The target was a DUF6673 domain-containing protein from Clostridium. Its binding site was mostly helical, with hydrophobic side chains lying among lysines and glutamates.

Target sequence: MIKINGVEFEFDPFDADEVEKGEKELEKVARKLENPPKNLKSKSESIRYTVKCVGDFLNAVLGEDAAEKVFKGKANFRIAMKAFIEMKEEMVKQDIELEKYMENKLGKYSPNRLERRKNNFNKNKRR

The binder was a nanobody (VHH), with this starting sequence: EVQLVESGGGLVQAGGSLRLSCAASGFIFDESLLYWYRQAPGKEREWVAAIMSSGGTYYADSVKGRFTISRDNSKNTVYLQMNSLKPEDTAVYYCNVDGFTDDRPYGNYWGQGTQVTVSS

This is the structural model for those sequences.
Amino acid sequence: MIKINGVEFEFDPFDADEVEKGEKELEKVARKLENPPKNLKSKSESIRYTVKCVGDFLNAVLGEDAAEKVFKGKANFRIAMKAFIEMKEEMVKQDIELEKYMENKLGKYSPNRLERRKNNFNKNKRR
Amino acid sequence: EVQLVESGGGLVQAGGSLRLSCAASGFIFDESLLYWYRQAPGKEREWVAAIMSSGGTYYADSVKGRFTISRDNSKNTVYLQMNSLKPEDTAVYYCNVDGFTDDRPYGNYWGQGTQVTVSS
Repeated sequence: MIKINGVEFEFDPFDADEVEKGEKELEKVARKLENPPKNLKSKSESIRYTVKCVGDFLNAVLGEDAAEKVFKGKANFRIAMKAFIEMKEEMVKQDIELEKYMENKLGKYSPNRLERRKNNFNKNKRR
Repeated sequence: EVQLVESGGGLVQAGGSLRLSCAASGFIFDESLLYWYRQAPGKEREWVAAIMSSGGTYYADSVKGRFTISRDNSKNTVYLQMNSLKPEDTAVYYCNVDGFTDDRPYGNYWGQGTQVTVSS
């Protein structure tokens, strides 16, 4: 069970298909949020883009009604930002827990998402 | 402009302590995920510690019990308290911020690093 903006969802961090989908969708939404369309001409358009991206991510991972439940009918940047960060925090926590389980049962396991970041070194990606 | 500046590195004898700081600007800091990584000469960079926006902390097994990550949202600063230092802790230490900037978009950002050298 994971909680996003006070709403609980089922997610099995030991299910290979759920984990794989979560990782793929997280990478996809992160790229979209890092590289927004250059033709977003207003703050409102930027907010709607962020809400759309996060909503699609939540729906893909947590079920087709997830975005509606989390956003409660509002295109709100702060709600979208918090939902994205909460989901990412939960996935990081689950990666750490799974790695510990595998080390205890099967010996050392392949690097998780935290370890994968060591290969993406660059200085102040923006600007 | 986004900036991350690490400080507090230096030369210390084995068994000693250091406190690293990373001052961050240009972020919505209290909603950011914060990390410390390190890279020893000739080795791949490795994860050291993480602190969540909610305050939860996590550590690599090699530093657990010796290092403590913390954050001060009022100062936009993340810290790494390093105790019982060993020669194998010798590395450049980097802070990493994962979050939204003041002007969007979201991103993952790195500091320039601070050298920690532990002599035996």

All structures and effects on binding were computational judgments of a modelled interface, not measurements. Residues are numbered sequentially along each chain, not by an antibody scheme. Each candidate was made from, and compared with, the best design so far, called the parent.

## Candidate 1: S53T

The S53T variant outperformed the starting design in predicted binding and became the parent. In CDR2, Ser53 had hydrogen-bonded to target Glu89 through both backbone and side chain, and threonine did the same. Its extra methyl group may have steadied that arrangement, but the unchanged contacts did not explain the gain.

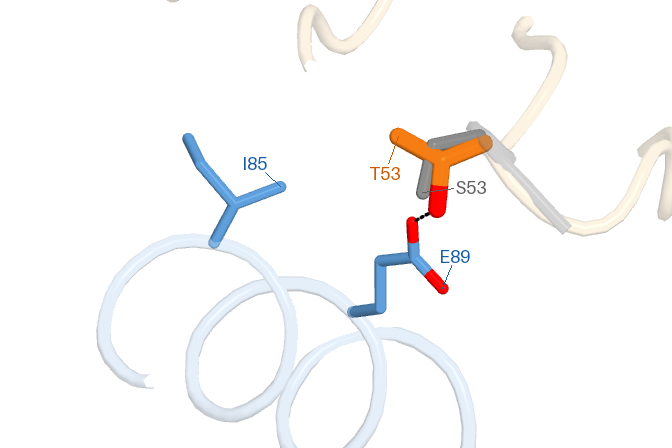
S53T beside target Ile85 and Glu89, with the old side chain gray, the new one orange and target residues blue. Throughout, dashed lines are the polar contacts of just the one model drawn; the text follows the consensus of the predictions, so the two can differ.

## Candidate 2: G107R/Y109G

The binder was changed by G107R/Y109G, and predicted binding improved. In CDR3, Gly107 had only grazed target Glu34, whereas arginine hydrogen-bonded to that residue's backbone. Position 109 had no lasting target contact as either tyrosine or glycine. The new bond was the visible difference, but neither mutation was tried alone, so the credit could not be assigned. Both were carried forward.

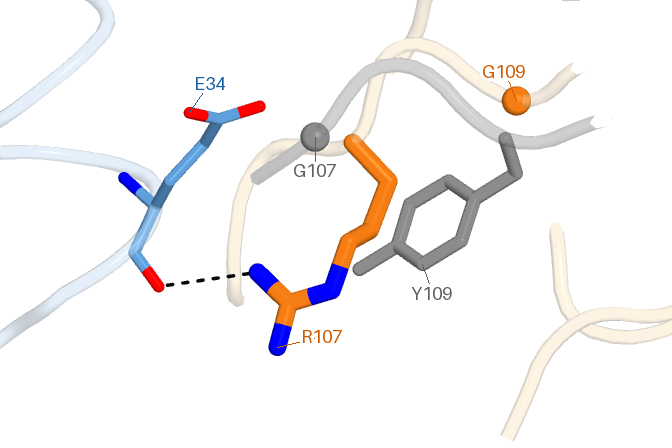
G107R/Y109G with target Glu34.

## Candidate 3: E31S

E31S probably made no difference to modelled binding, and the parent stayed. Glu31 in CDR1 had rested against target Met81 and Lys82, forming a salt bridge with the lysine. Serine kept only the Met81 contact, and binder Trp110 also left target Lys125. The bridge therefore seemed dispensable, as often happens when water competes for surface charges.

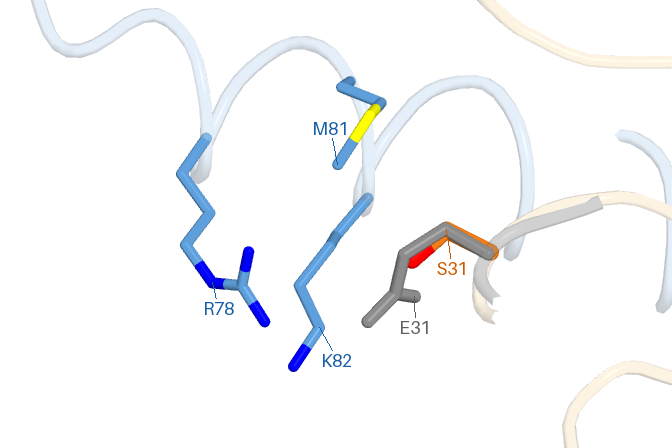
E31S near target Arg78, Met81 and Lys82.

## Candidate 4: E31V/D98N

Set against the parent, E31V/D98N was inferior in predicted binding and was dropped. Val31 touched target Met81 but gave up Lys82. In CDR3, Asn98 still met target Lys88, with a neutral hydrogen bond replacing aspartate's salt bridge. Among other changes, binder Asp30 gained a bridge to target Arg78, and binder Phe100 lost target Ile85. Since serine had been tolerated at 31, the lost charge at 98 was the likelier cause, though valine could not be excluded.

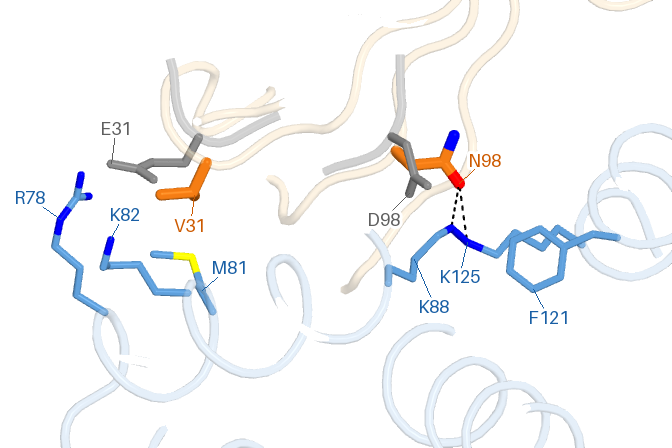
E31V/D98N with target residues including Met81, Lys82 and Lys88.

## Candidate 5: L33M/Y106H

The L33M/Y106H variant fell far short of the parent in predicted binding and was discarded. Tyr106 in CDR3 had nestled against target Ala30, Leu33, Glu34 and Phe84, with a hydrogen bond to Lys88 and a backbone-to-backbone bond to Leu33. The smaller, more polar histidine held none of these. In CDR1, replacing the binder's own Leu33 with methionine preserved contact with target Lys88 and Glu89 but lost Ile85. Losing the tyrosine's network plausibly mattered most, although the mutations were not separated.

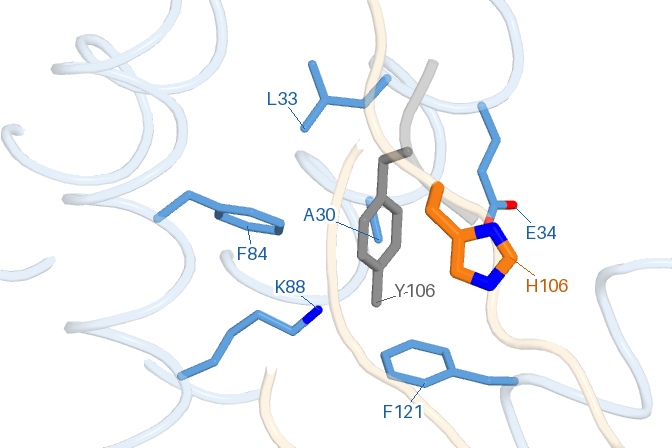
Y106H with target residues including Ala30, Leu33, Glu34, Phe84 and Lys88.

## Candidate 6: L33F/Y35H

Introducing L33F/Y35H into CDR1 had no net effect on predicted binding, so the parent stood. Phe33 stayed against target Lys88 and Glu89 and traded Ile85 for Val92. Binder Tyr35 had merely brushed Val92, and histidine made no stable contact. One hydrophobic contact may simply have replaced another.

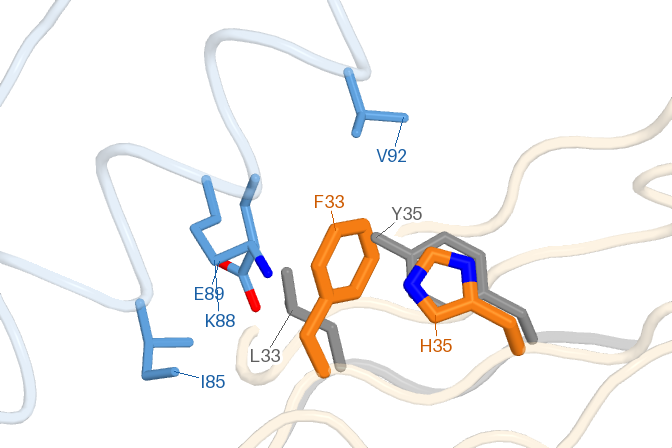
L33F/Y35H beside target Ile85, Lys88, Glu89 and Val92.

## Candidate 7: M52L/P105V

M52L/P105V was predicted to improve binding, and this variant became the parent. In CDR2, Met52 had lain against target Glu89 and Val92, while leucine met Glu89 and Lys93. In CDR3, Pro105 had skimmed target Leu33 and Glu34, while valine settled against Glu34 and Pro36.

Charged side chains have hydrocarbon stems that aliphatic residues can cover, so either mutation could have improved the fit. The gain came even though binder Phe100 lost target Ile85 and binder Arg104 approached the like-charged target Lys43.

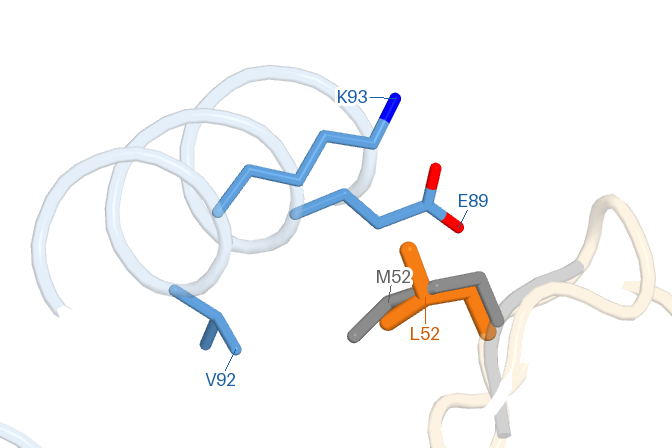
M52L beside target Glu89, Val92 and Lys93.

## Candidate 8: L52K/F100L

Compared with the parent, L52K/F100L proved far inferior in predicted binding and was rejected. The binder could not be placed reliably, so there were no new contacts to read. In the parent, Phe100 of CDR3 had sat against target Phe77, Met81 and Phe84, and Leu52 had touched target Glu89 and Lys93. Leucine may have underfilled the aromatic patch, or the new lysine may have been repelled by Lys93.

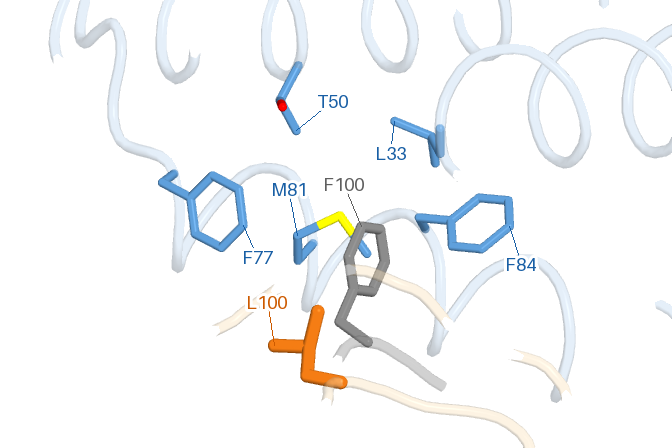
F100L with target residues including Phe77, Met81 and Phe84.

## Candidate 9: L52H

The L52H variant greatly underperformed the parent in predicted binding, so leucine stayed. Histidine kept target Glu89 but exchanged Lys93 for Val92, and the binder shifted. Its Val105 lost target Glu34 and Pro36, and its Ile28 lost target Phe77. Methionine had touched the same residues as histidine, so the trouble probably lay in fitting a rigid, polar ring where flexible, nonpolar chains had served.

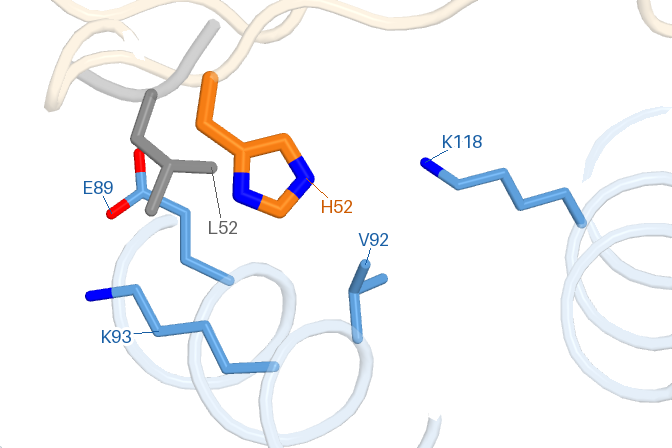
L52H with target Glu89, Val92, Lys93 and Lys118.

## Candidate 10: Y58R/N96G

The binder received Y58R/N96G, and a large drop in predicted binding followed. In CDR2, Arg58 kept tyrosine's contact with target Ile96, adding Leu114 and a salt bridge to Glu99. Binder position 96, in CDR3, had no persistent target contact before or after, and the binder as a whole moved. The added contacts did not explain the loss, though glycine might have loosened the base of the loop. Neither mutation was kept.

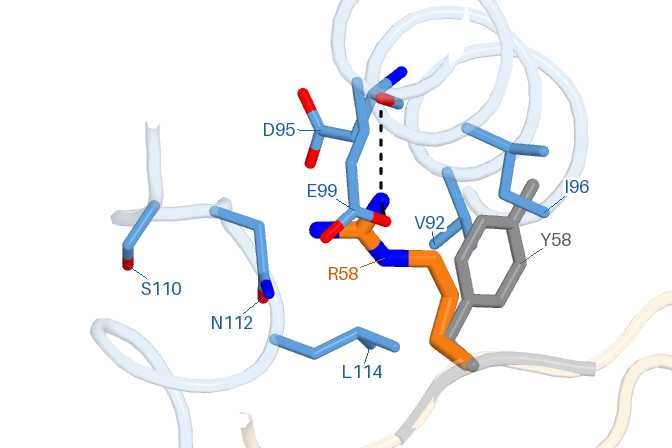
Y58R near target Ile96, Glu99 and Leu114, with the old binder laid onto the new pose.

## Candidate 11: E31L/Y106P

E31L/Y106P was expected to impair binding severely and was set aside. Leu31 lay against target Arg78, Met81 and Lys82 without the former salt bridge. Pro106 still touched target Leu33 and Glu34 but lost Ala30, Phe84 and the hydrogen bonds, and binder Ile28 and Phe100 left target Phe77. Proline has no aromatic ring, hydroxyl or backbone NH, which made it the stronger suspect.

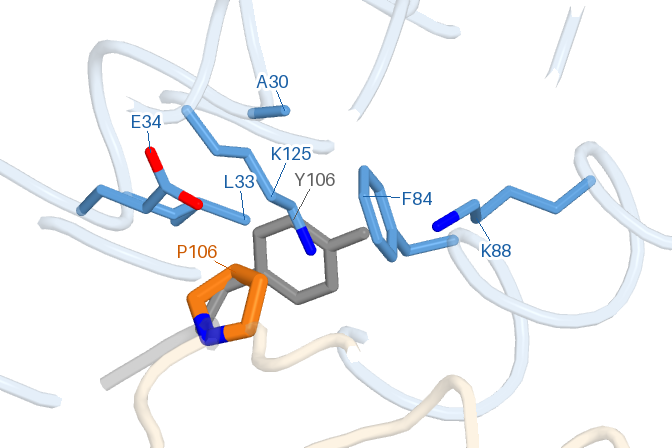
Y106P with target residues including Leu33, Glu34, Phe84 and Lys88.

## Candidate 12: Y106L/R107G

When Y106L/R107G was set against the parent, its computed binding was far inferior, and it went no further. Both new residues only glanced off target Glu34, leaving neither the tyrosine's network nor the arginine's hydrogen bond. The binder shifted, gaining contacts with target Glu115 and Lys118 while its Ile28 left target Phe77 and Met81. Hydrophobicity alone seemed insufficient at 106, though the change at 107 may have contributed.

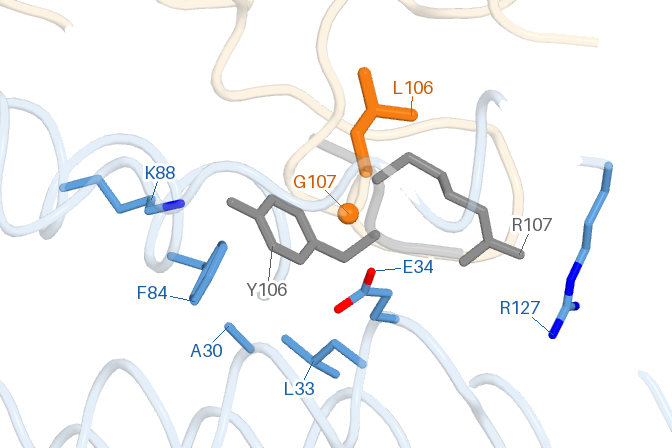
Y106L/R107G with target residues including Ala30, Leu33, Glu34 and Phe84.

## Candidate 13: R104H/R107Q

The R104H/R107Q variant paralleled the parent in predicted binding and did not replace it. In CDR3, His104 kept arginine's contact with target Phe77 without crowding the positive Lys43. Gln107 lost the hydrogen bond to the backbone of target Glu34. Relieved repulsion may have offset the lost bond, or neither may have mattered much.

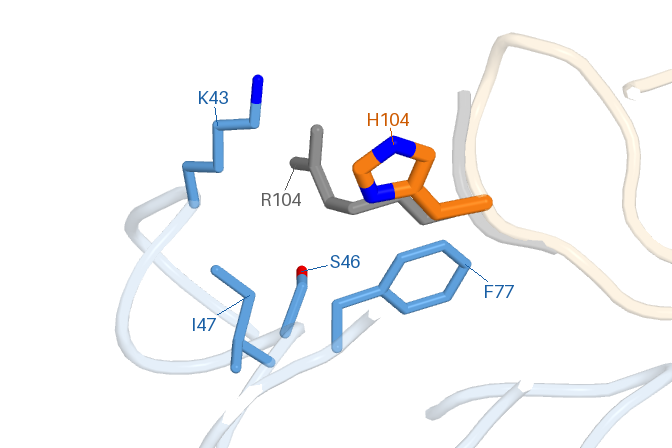
R104H near target Lys43, Ser46, Ile47 and Phe77.

## Candidate 14: I28G

The binder was changed by I28G, and predicted binding weakened, so isoleucine was retained. Ile28 in CDR1 had covered target Phe77 and Met81, whereas glycine made no sustained contact. Binder Glu31 also lost its bridge to target Lys82. Because that bridge had seemed dispensable earlier, lost hydrophobic packing or a floppier loop was the better explanation.

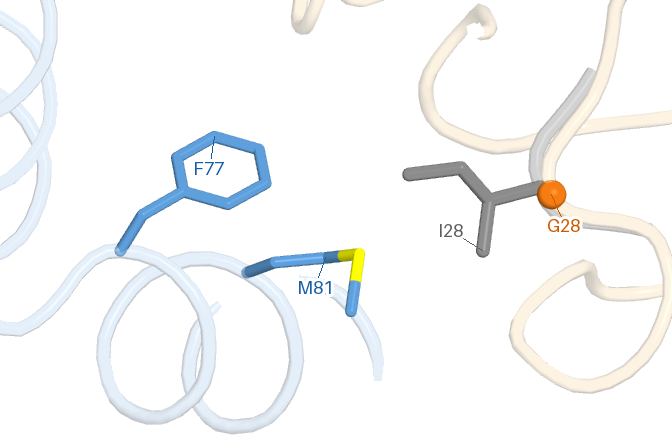
I28G beside target Phe77 and Met81.

## Candidate 15: N96T/G99P

N96T/G99P was predicted to impair binding greatly, and the parent remained. No trustworthy placement of the binder emerged. Both positions lay in CDR3, where Asn96 had made no regular target contact and Gly99 had only brushed target Ile85. Lost contacts thus explained little. Rigid proline or branched threonine may instead have distorted the loop that presented Asp98 and Phe100.

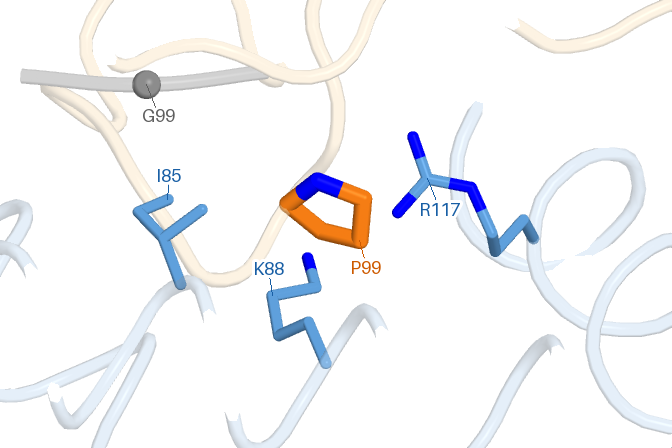
G99P with target Ile85, Lys88 and Arg117, the variant laid onto the earlier design's pose.

## The resulting design

The best design was candidate 7, carrying M52L/S53T/P105V/G107R/Y109G. It was predicted to bind far better than the start, with a confidently modelled interface.

Final sequence: EVQLVESGGGLVQAGGSLRLSCAASGFIFDESLLYWYRQAPGKEREWVAAILTSGGTYYADSVKGRFTISRDNSKNTVYLQMNSLKPEDTAVYYCNVDGFTDDRVYRNGWGQGTQVTVSS

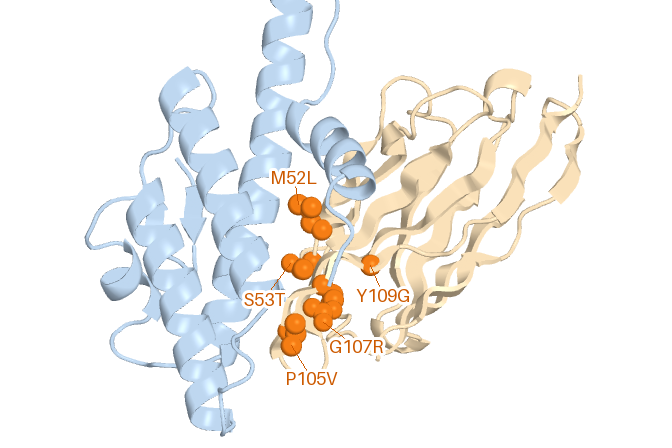
The whole final complex, with the target pale blue, the binder pale orange and side chains that differ from the start as orange spheres.

## What the target wants from a binder

The predictions favored hydrophobic cover for target Phe77, Met81 and Phe84, supplied by binder Ile28 and Phe100. They also favored tyrosine at binder position 106, spanning target Leu33, Phe84 and Lys88, and a negative charge at 98 to pair with that lysine. Of these positions, only 28 was tested alone, but every candidate that replaced Tyr106 fared far worse.

Around target Glu89, the preferred binder residues were threonine at 53 and a nonpolar chain at 52, where leucine succeeded together with Val105 near target Pro36. There was more latitude at binder positions 31, 33, 35, 104 and 107, where some substitutions were tolerated singly or in pairs.

The predictions argued against histidine at binder position 52 and glycine at 28. Less directly, they discouraged lysine at 52, arginine at 58 and changes to Asn96 or Gly99, which may have shaped CDR3 while scarcely meeting the target.